# Mutating a minibinder against a bacterial cupin domain

The target is a bacterial Cupin 2 conserved barrel domain-containing protein.

Target sequence: MQHSKPAPVFTDNRGSITDILAKVPLDAVTIIRSNKGVVRGNHYHKNTVQWIYLQSGRLKSLTQTGDAPVVAGILEPGDLLLTEALEKHAIIALEDSEFFVFTHGPRGGDGYEDDTYPLEIPLEAVEIKLQA

Starting binder sequence: GSVALDLLRRTFELMRPRLNKKQRKVLEKAYKKAEKKVREAEAKGEEDKPVNVFVMHKDPDEAFAFLFEVYRDENGRPVVTLRFGYYDPHV

The two are predicted to dock like this:
């Protein structure tokens, strides 16, 4: 995963202008609201690349590529998180949160599960293990 | 009953108090499936083969899943894991 905070490209007495993404082909822009405690994801995409921009609230991100250790991050307002194709990911709302998802790749109209493959093992799961 | 079946029942019982009513019903479905598969494997003498049961539930309020895994460790002892997590396809 790549985690950044886009900086303003221009600032003056009237305020600032920030390019969240530039020179990147996009197929969809989605706004998502997650109530505190909501978990989204726990899947990967084969062809879809996504950028998650946090507008308000606070998110915990979990990502994993292949057999590498799970990487955790905290997104604050103005942060941008890239989730690559084949990168397993989950997004947990630490507060009521509103975020945009900028998408390049397959994403069906009303078919939200296109190019989405649920994990059999959530990246952060409640686990009980017993043995003889 | 068998050691594996006893461990399976105990993971189910330990998970139940942590769940809401709807989640408990789905857990019961997953547990019954896992119990059936373990009994079938034992009846066939196939105790060395792992059993995996994955049950996902989606509705407008929430999506979640349970995964039972029943296997033997390197010493041949039965192990049962039960995992629970939330899912959403939109991210």
């Amino acid at each position: 995963m790549q985690h950044s905070k886009p900086a303003p490209v221009f600032t003056d007495n009237r305020g600032s202008i920030t390019d969240i993404l530039a020179k990147v082909p996009l197929d969809a822009v989605t706004i998502i609201r997650s109530n505190k405690g909501v978990v989204r994801g726990n899947h990967y995409h084969k062809n879809t690349v996504q950028w998650i921009y946090l507008q308000s609230g606070r998110l915990k991100s979990l990502t994993q590529t292949g057999d590498a250790p799970v990487v955790a991050g905290i997104l604050e307002p103005g942060d941008l998180l890239l989730t690559e194709a084949l990168e397993k990911h989950a997004i947990i709302a630490l507060e009521d949160s509103e975020f945009f998802v900028f998408t390049h790749g397959p994403r069906g109209g009303d078919g939200y599960e296109d190019d989405t493959y649920p994990l059999e093992i959530p990246l952060e799961a409640v686990e009980i293990k017993l043995q003889a | 009953g068998s050691v594996a079946l006893d461990l399976l029942r105990r993971t189910f019982e330990l998970m139940r108090p942590r769940l809401n009513k709807k989640q408990r019903k789905v857990l019961e479905k997953a547990y019954k499936k896992a119990e059936k598969k373990v009994r079938e494997a034992e009846a066939k003498g196939e105790e060395d083969k792992p059993v995996n049961v994955f049950v996902m539930h989606k509705d407008p309020d929430e999506a979640f899943a349970f995964l039972f895994e029943v296997y033997r460790d390197e010493n041949g002892r039965p192990v049962v894991t039960l995992r629970f997590g939330y899912y959403d396809p939109h991210v």

All structures and outcomes here are computational predictions, not laboratory measurements.

## Trial 1: P89T

The starting binder is the first template, the design that mutations must beat to be kept. Its loop residue Pro89 rests against the target's Glu113. What does threonine do here?

Result: The mutation is predicted to be neutral, and the template stays. Thr89 touches the target's Thr116 instead, apparently trading one modest contact for another.

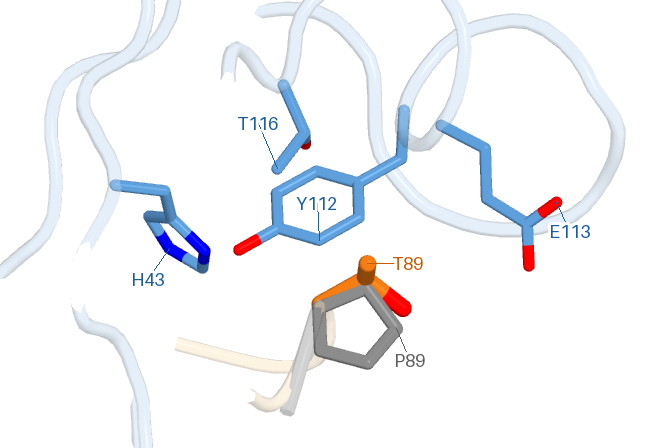
P89T near target His43, Tyr112, Glu113 and Thr116, with the old side chain gray, the new one orange and target residues blue. The close-ups each come from a single predicted structure, whose polar contacts are dashed; the description keeps to bonds found in a majority of the models.

## Trial 2: V79A

Val79, on the binder's third strand, lies against the target's Lys129 and Gln131. Is alanine enough?

Result: The variant ranks lower, with no reliable pose. Alanine probably loses both side-chain contact and valine's preference for strands.

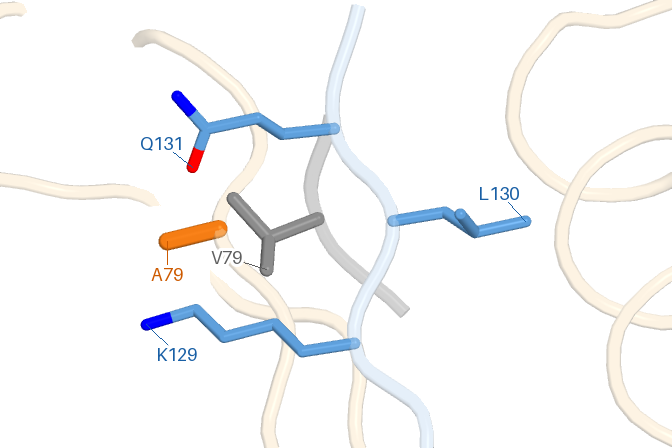
V79A overlaid on the template's pose, beside target Lys129, Leu130 and Gln131.

## Trial 3: V3L + R18K + F84E

In the binder's first helix, Val3 grazes target Ala132 and Arg18 contacts target Val126. The third strand's Phe84 covers Val126 and hydrogen-bonds to its backbone. How do these replacements fare?

Result: They underperform badly in silico, and the binder's placement is uncertain. A charged glutamate against hydrophobic Val126 is a plausible cause, though it is not tested alone.

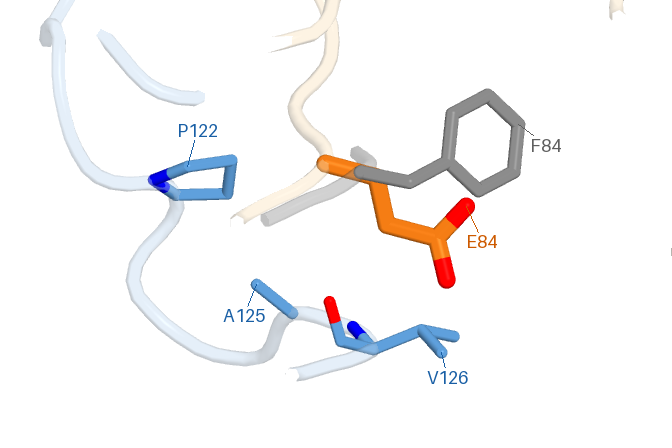
F84E overlaid on the template's pose, beside target Pro122, Ala125 and Val126.

## Trial 4: H90F

The backbone of binder loop residue His90 hydrogen-bonds to target Arg107. Does phenylalanine change anything?

Result: The ranking is about the same, so His90 remains. Phe90 keeps the bond and adds contact with target Tyr112, to no evident advantage.

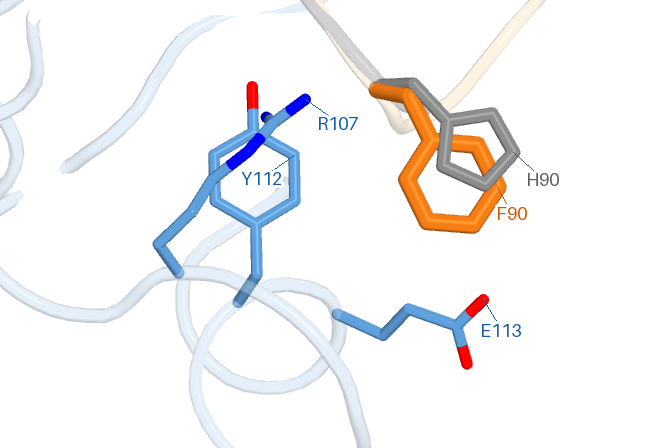
H90F near target Arg107, Tyr112 and Glu113.

## Trial 5: T81W + G85M + H90G

On the binder's third strand, Thr81 meets target Lys129 and Gly85 brushes target Pro122. Binder His90 bonds to target Arg107. What follows from enlarging the first two and shrinking the last?

Result: The set is predicted to be deleterious and yields no trustworthy pose. Crowding along the strand or a more flexible loop could be responsible.

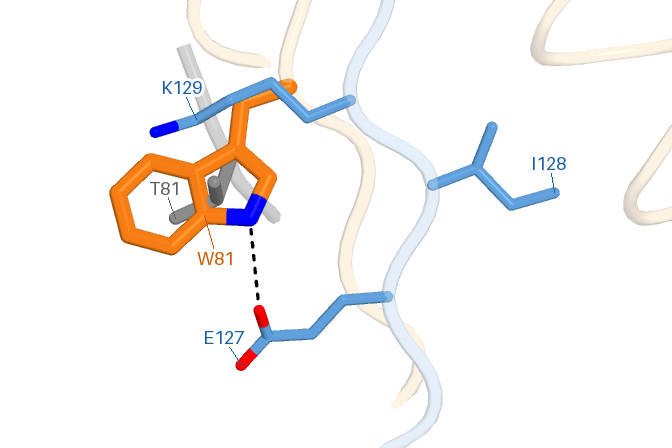
T81W near target Glu127, Ile128 and Lys129.

## Trial 6: R83V

The binder's Arg83 lies along target Glu127 and forms a salt bridge with it. Can strand-favoring valine take its place?

Result: R83V is predicted to diminish binding, and the pose is uncertain. Valine is short and uncharged, so losing the salt bridge likely outweighs any help to the strand.

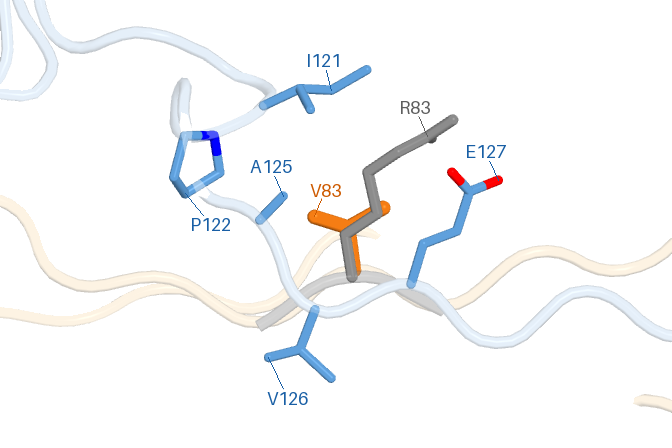
R83V near target Ile121, Pro122, Ala125, Val126 and Glu127.

## Trial 7: V80Y + L82Y + F84Y

Binder Val80, Leu82 and Phe84 pair backbone to backbone with target Leu130, Ile128 and Val126, respectively. How does a row of tyrosines fare?

Result: It ranks far lower, without a dependable pose. Alternate strand residues point the same way, so the large, hydroxyl-bearing rings may crowd one face and disrupt the pairing.

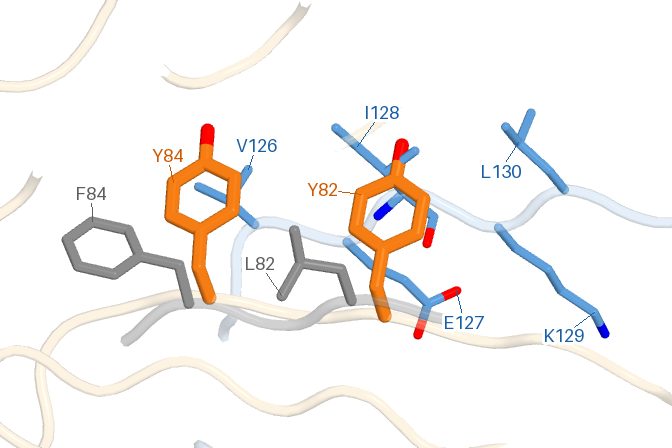
F84Y and L82Y overlaid on the template's pose, along target Val126 to Leu130.

## Trial 8: L67F

Leu67, on the binder's second strand, only skims target Glu120 and Ile121. What does a larger hydrophobic side chain do?

Result: The variant underperforms in silico and cannot be placed with confidence. The rigid ring may fit poorly, but the faint original contacts explain little.

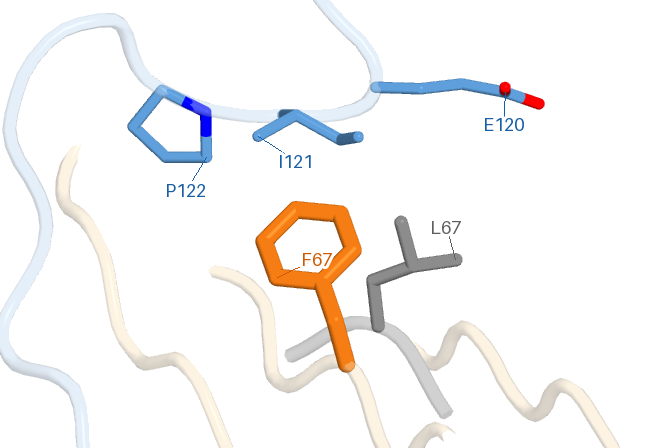
L67F near target Glu120, Ile121 and Pro122.

## Trial 9: T81V

Binder Thr81 contacts target Lys129. What happens when a methyl group replaces its hydroxyl?

Result: T81V is predicted to be beneficial and becomes the template. Val81 touches both Glu127 and Lys129 of the target, and binder Pro89 gains a backbone hydrogen bond to target Arg107. Valine keeps the branched shape that suits strands and probably fits better against the hydrocarbon stems of these charged neighbors.

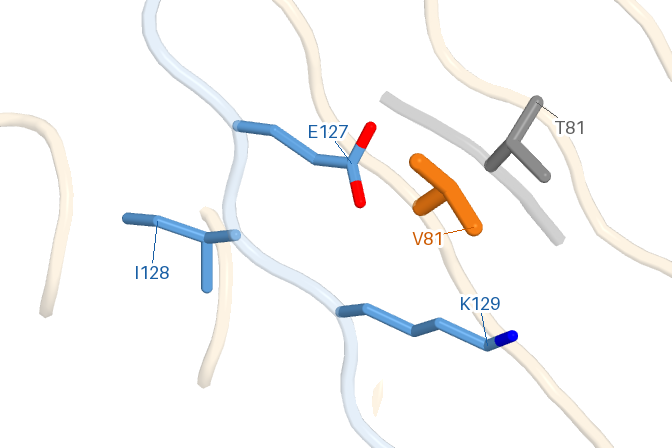
T81V near target Glu127, Ile128 and Lys129.

## Trial 10: Y86S + P89Y + V91F

Binder Tyr86 touches target Val39 and bonds through its backbone to target Asn42, while binder Pro89 engages target Arg107 and Glu113. The binder's terminal Val91 nestles against target Arg40 and Phe99, its backbone bonding to target His43, His45 and His89. What does relocating the aromatic bulk do?

Result: The combination is predicted to be strongly deleterious. Ser86 loses Val39, Tyr89 shifts to target Pro118, and binder His90 leaves target Tyr112. Phe91 reaches further target residues, including Ile32, Ile52 and Val101, but loses the bonds to His45 and His89. The added hydrophobic contact may come at the price of a displaced tail.

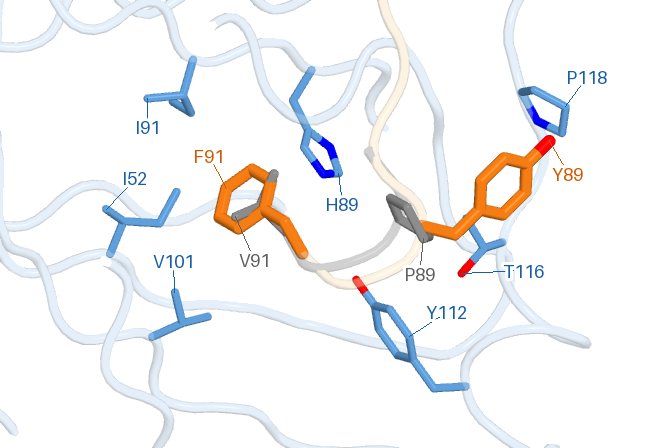
V91F and P89Y near target Ile52, His89, Ile91, Val101, Tyr112, Thr116 and Pro118.

## Trial 11: M56F

Met56, on the binder's first strand, sits against target Pro118. How does phenylalanine compare?

Result: M56F is predicted to boost binding greatly and gives the new template. The partner is still Pro118, so the gain probably lies in fit: a flat aromatic ring stacks well on proline and is less flexible than methionine.

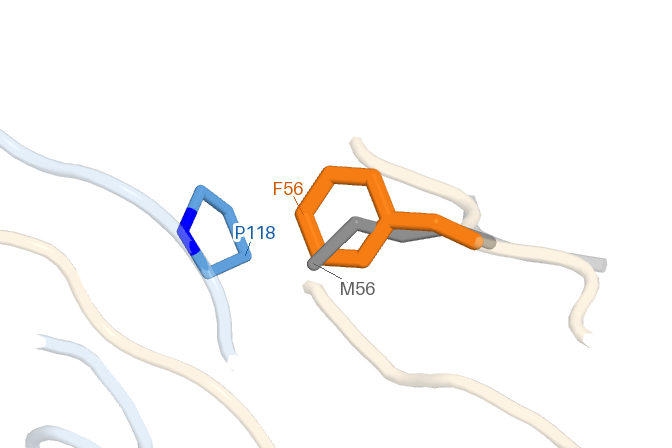
M56F beside target Pro118.

## Trial 12: T11A + F54Y + P78V

The binder's helical Thr11 contacts target Ile128 and Leu130. In its strands, Phe54 meets target Leu119 and Glu120, and Pro78 pairs with the backbone of target Ala132. What do these mutations do together?

Result: The variant ranks lower. Ala11 hardly reaches its partners and Tyr54 loses Leu119, while Val78 keeps its bond. Binder Leu7 and Arg77 gain target Ala132, but binder Val79 and Val91 lose target Gln131 and Phe99, respectively. These scattered shifts single out no mutation.

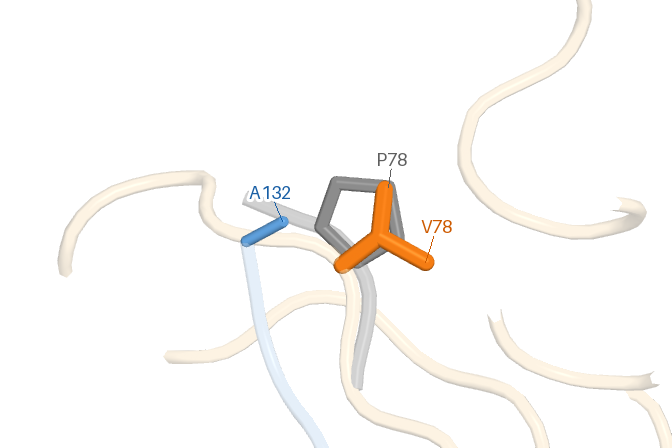
P78V beside target Ala132.

## Trial 13: T11A + R39K + Y87I

Binder Thr11 touches target Ile128 and Leu130, whereas Arg39, in the binder's second helix, has no lasting target contact. Binder Tyr87 lies among target Asn42, Pro118, Leu119 and Pro122 and hydrogen-bonds to the Leu119 backbone. How does this trio fare?

Result: It underperforms by a wide margin in silico. Ala11 recedes, Lys39 stays clear of the target, and Ile87 merely grazes Pro122. The binder's tail also loses its links to target Glu113 and His45. Removing the tyrosine's ring and hydroxyl is the likeliest cause, though it is not isolated.

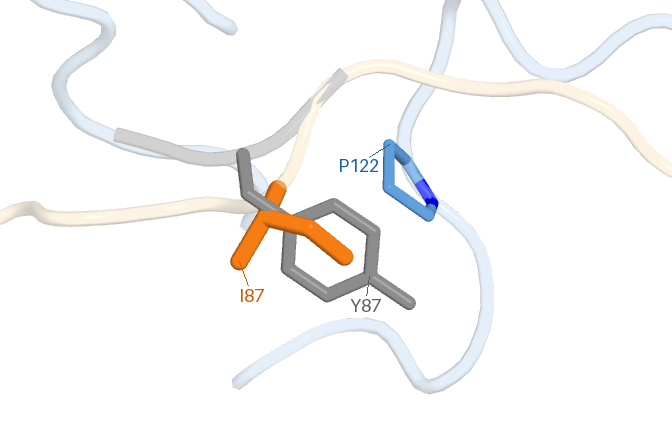
Y87I beside target Pro122, with the old binder overlaid on the new pose.

## Trial 14: T11A + F56Y + F84L

Binder Thr11 meets target Ile128 and Leu130, Phe56 meets target Pro118, and Phe84 covers target Val126. Are these substitutes equivalent?

Result: Together they are predicted to diminish binding. Ala11 again recedes, and Tyr56 keeps Pro118. Leu84 retains its backbone bond but loses side-chain contact with Val126, while binder Leu67 and Tyr87 slip off target Ile121 and Pro122, respectively. Looser packing may explain the drop.

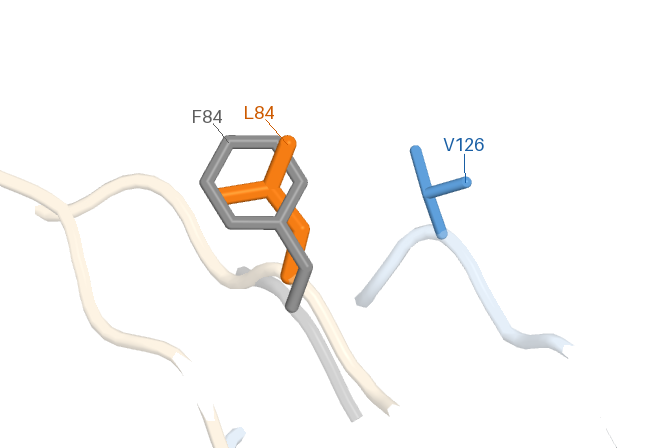
F84L beside target Val126.

## Trial 15: L82V + H90P + V91I

Binder Leu82 pairs with target Ile128, His90 touches target Tyr112, and Val91 engages target Arg40, Phe99, His43, His45 and His89. What happens with two aliphatic swaps and a proline?

Result: The variant ranks much lower and has no convincing pose. Proline may restrict the backbone that positions the tail, but either other mutation could contribute.

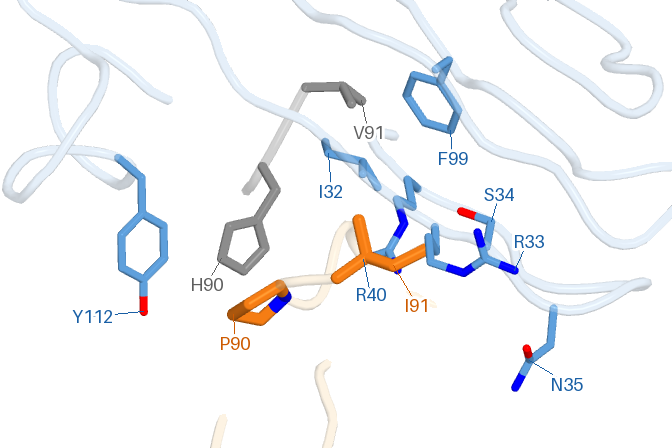
V91I and H90P overlaid on the template's pose, near target Ile32, Arg40, Phe99 and Tyr112.

## Trial 16: F56L

Binder Phe56 rests on target Pro118. Does leucine serve equally well?

Result: F56L is predicted to be highly deleterious. Leu56 makes no stable target contact, and new links from binder Arg77 to target Ala132 and binder Pro89 to target Tyr112 do not compensate. Methionine, phenylalanine and tyrosine all touch Pro118, suggesting that leucine lacks the reach or shape.

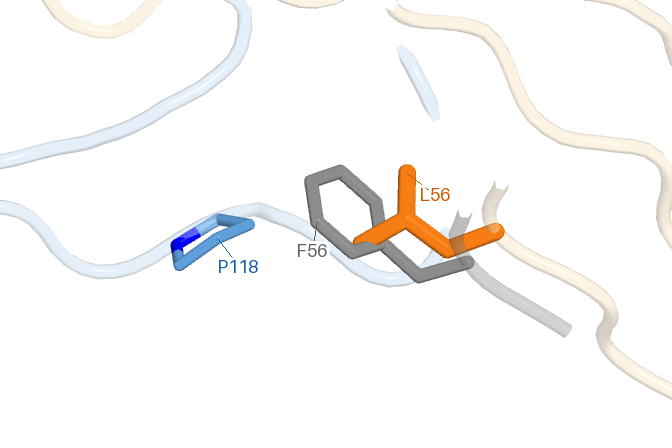
F56L beside target Pro118.

## Trial 17: Y71F + R77K + D88I

Binder strand residues Tyr71 and Arg77 lightly touch target Lys129 and Ala132, respectively. In the binder's tail, Asp88 forms a salt bridge with target Arg40 and backbone bonds with target Gly41 and His43. How do these mutations rank?

Result: They fall far below the template, and the pose is unreliable. The first two are conservative, so suspicion falls on Ile88, which cannot complement Arg40's charge.

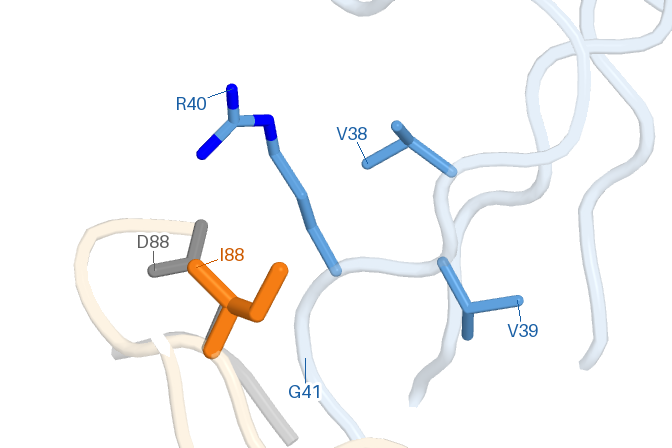
D88I near target Val38, Val39, Arg40 and Gly41.

## Trial 18: T11A + L67N + Y86F

Binder Thr11 contacts target Ile128 and Leu130, Leu67 touches target Ile121, and the Tyr86 backbone bonds to target Asn42. What comes of removing two hydroxyls and adding an amide?

Result: The variant outperforms the template in silico and replaces it. Asn67 hydrogen-bonds to the backbone of target Glu120, Phe86 keeps the Asn42 bond, and Ala11 makes only faint contact. Binder Arg83 gains target Ile121 and Pro122, while binder Arg10 and Tyr87 lose target Leu130 and Pro122, respectively. A polar partner may suit this stretch of target backbone better than leucine or phenylalanine does, but no mutation can be credited alone.

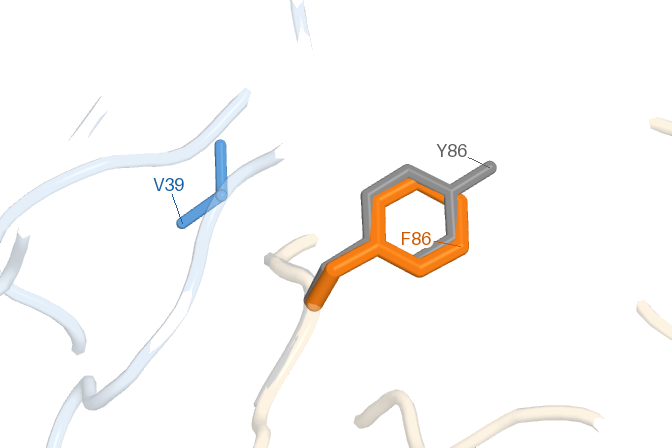
Y86F beside target Val39.

## What this target wants from a binder

The best design carries T11A + M56F + L67N + T81V + Y86F. It ranks far above the start, with a confidently predicted interface.

Final binder sequence: GSVALDLLRRAFELMRPRLNKKQRKVLEKAYKKAEKKVREAEAKGEEDKPVNVFVFHKDPDEAFAFNFEVYRDENGRPVVVLRFGFYDPHV

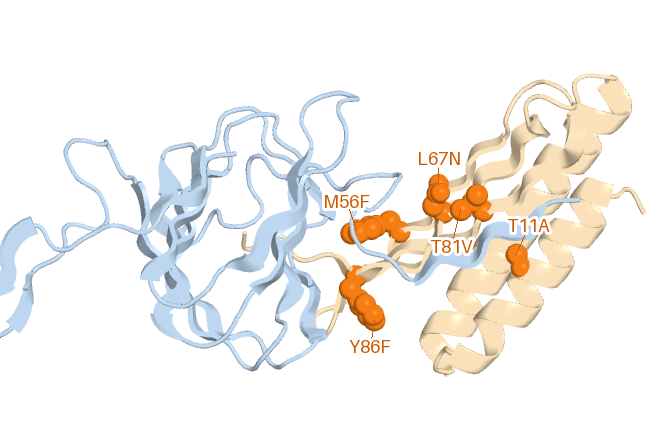
The final complex, with the target pale blue, the binder pale orange and side chains that differ from the start as orange spheres.

The predictions favor a binder strand, Pro78 to Phe84, paired with target Val126 to Ala132. It does best with valines at 79 and 81, arginine at 83 for target Glu127, and phenylalanine at 84 over target Val126. The binder's Leu7, Leu14 and Met15 add hydrophobic cover for the same target strand.

Around target Pro118 to Glu120, the predictions favor aromatic binder residues: Phe54, Tyr87 and especially Phe56. Binder Asn67 supplies a hydrogen bond nearby, and binder Lys58 forms a salt bridge with target Glu113. In the binder's tail, acidic Asp88 complements target Arg40, and compact Val91 bonds through its backbone to the target's histidines. Positions 89 and 90 tolerate threonine and phenylalanine, respectively.

The clearest things to avoid in the binder are leucine at 56, phenylalanine at 67, alanine at 79 and valine at 83. Combined mutations also argue, less directly, against tyrosines along the paired strand, a charge at 84, losing Tyr87 or Asp88, and enlarging Val91.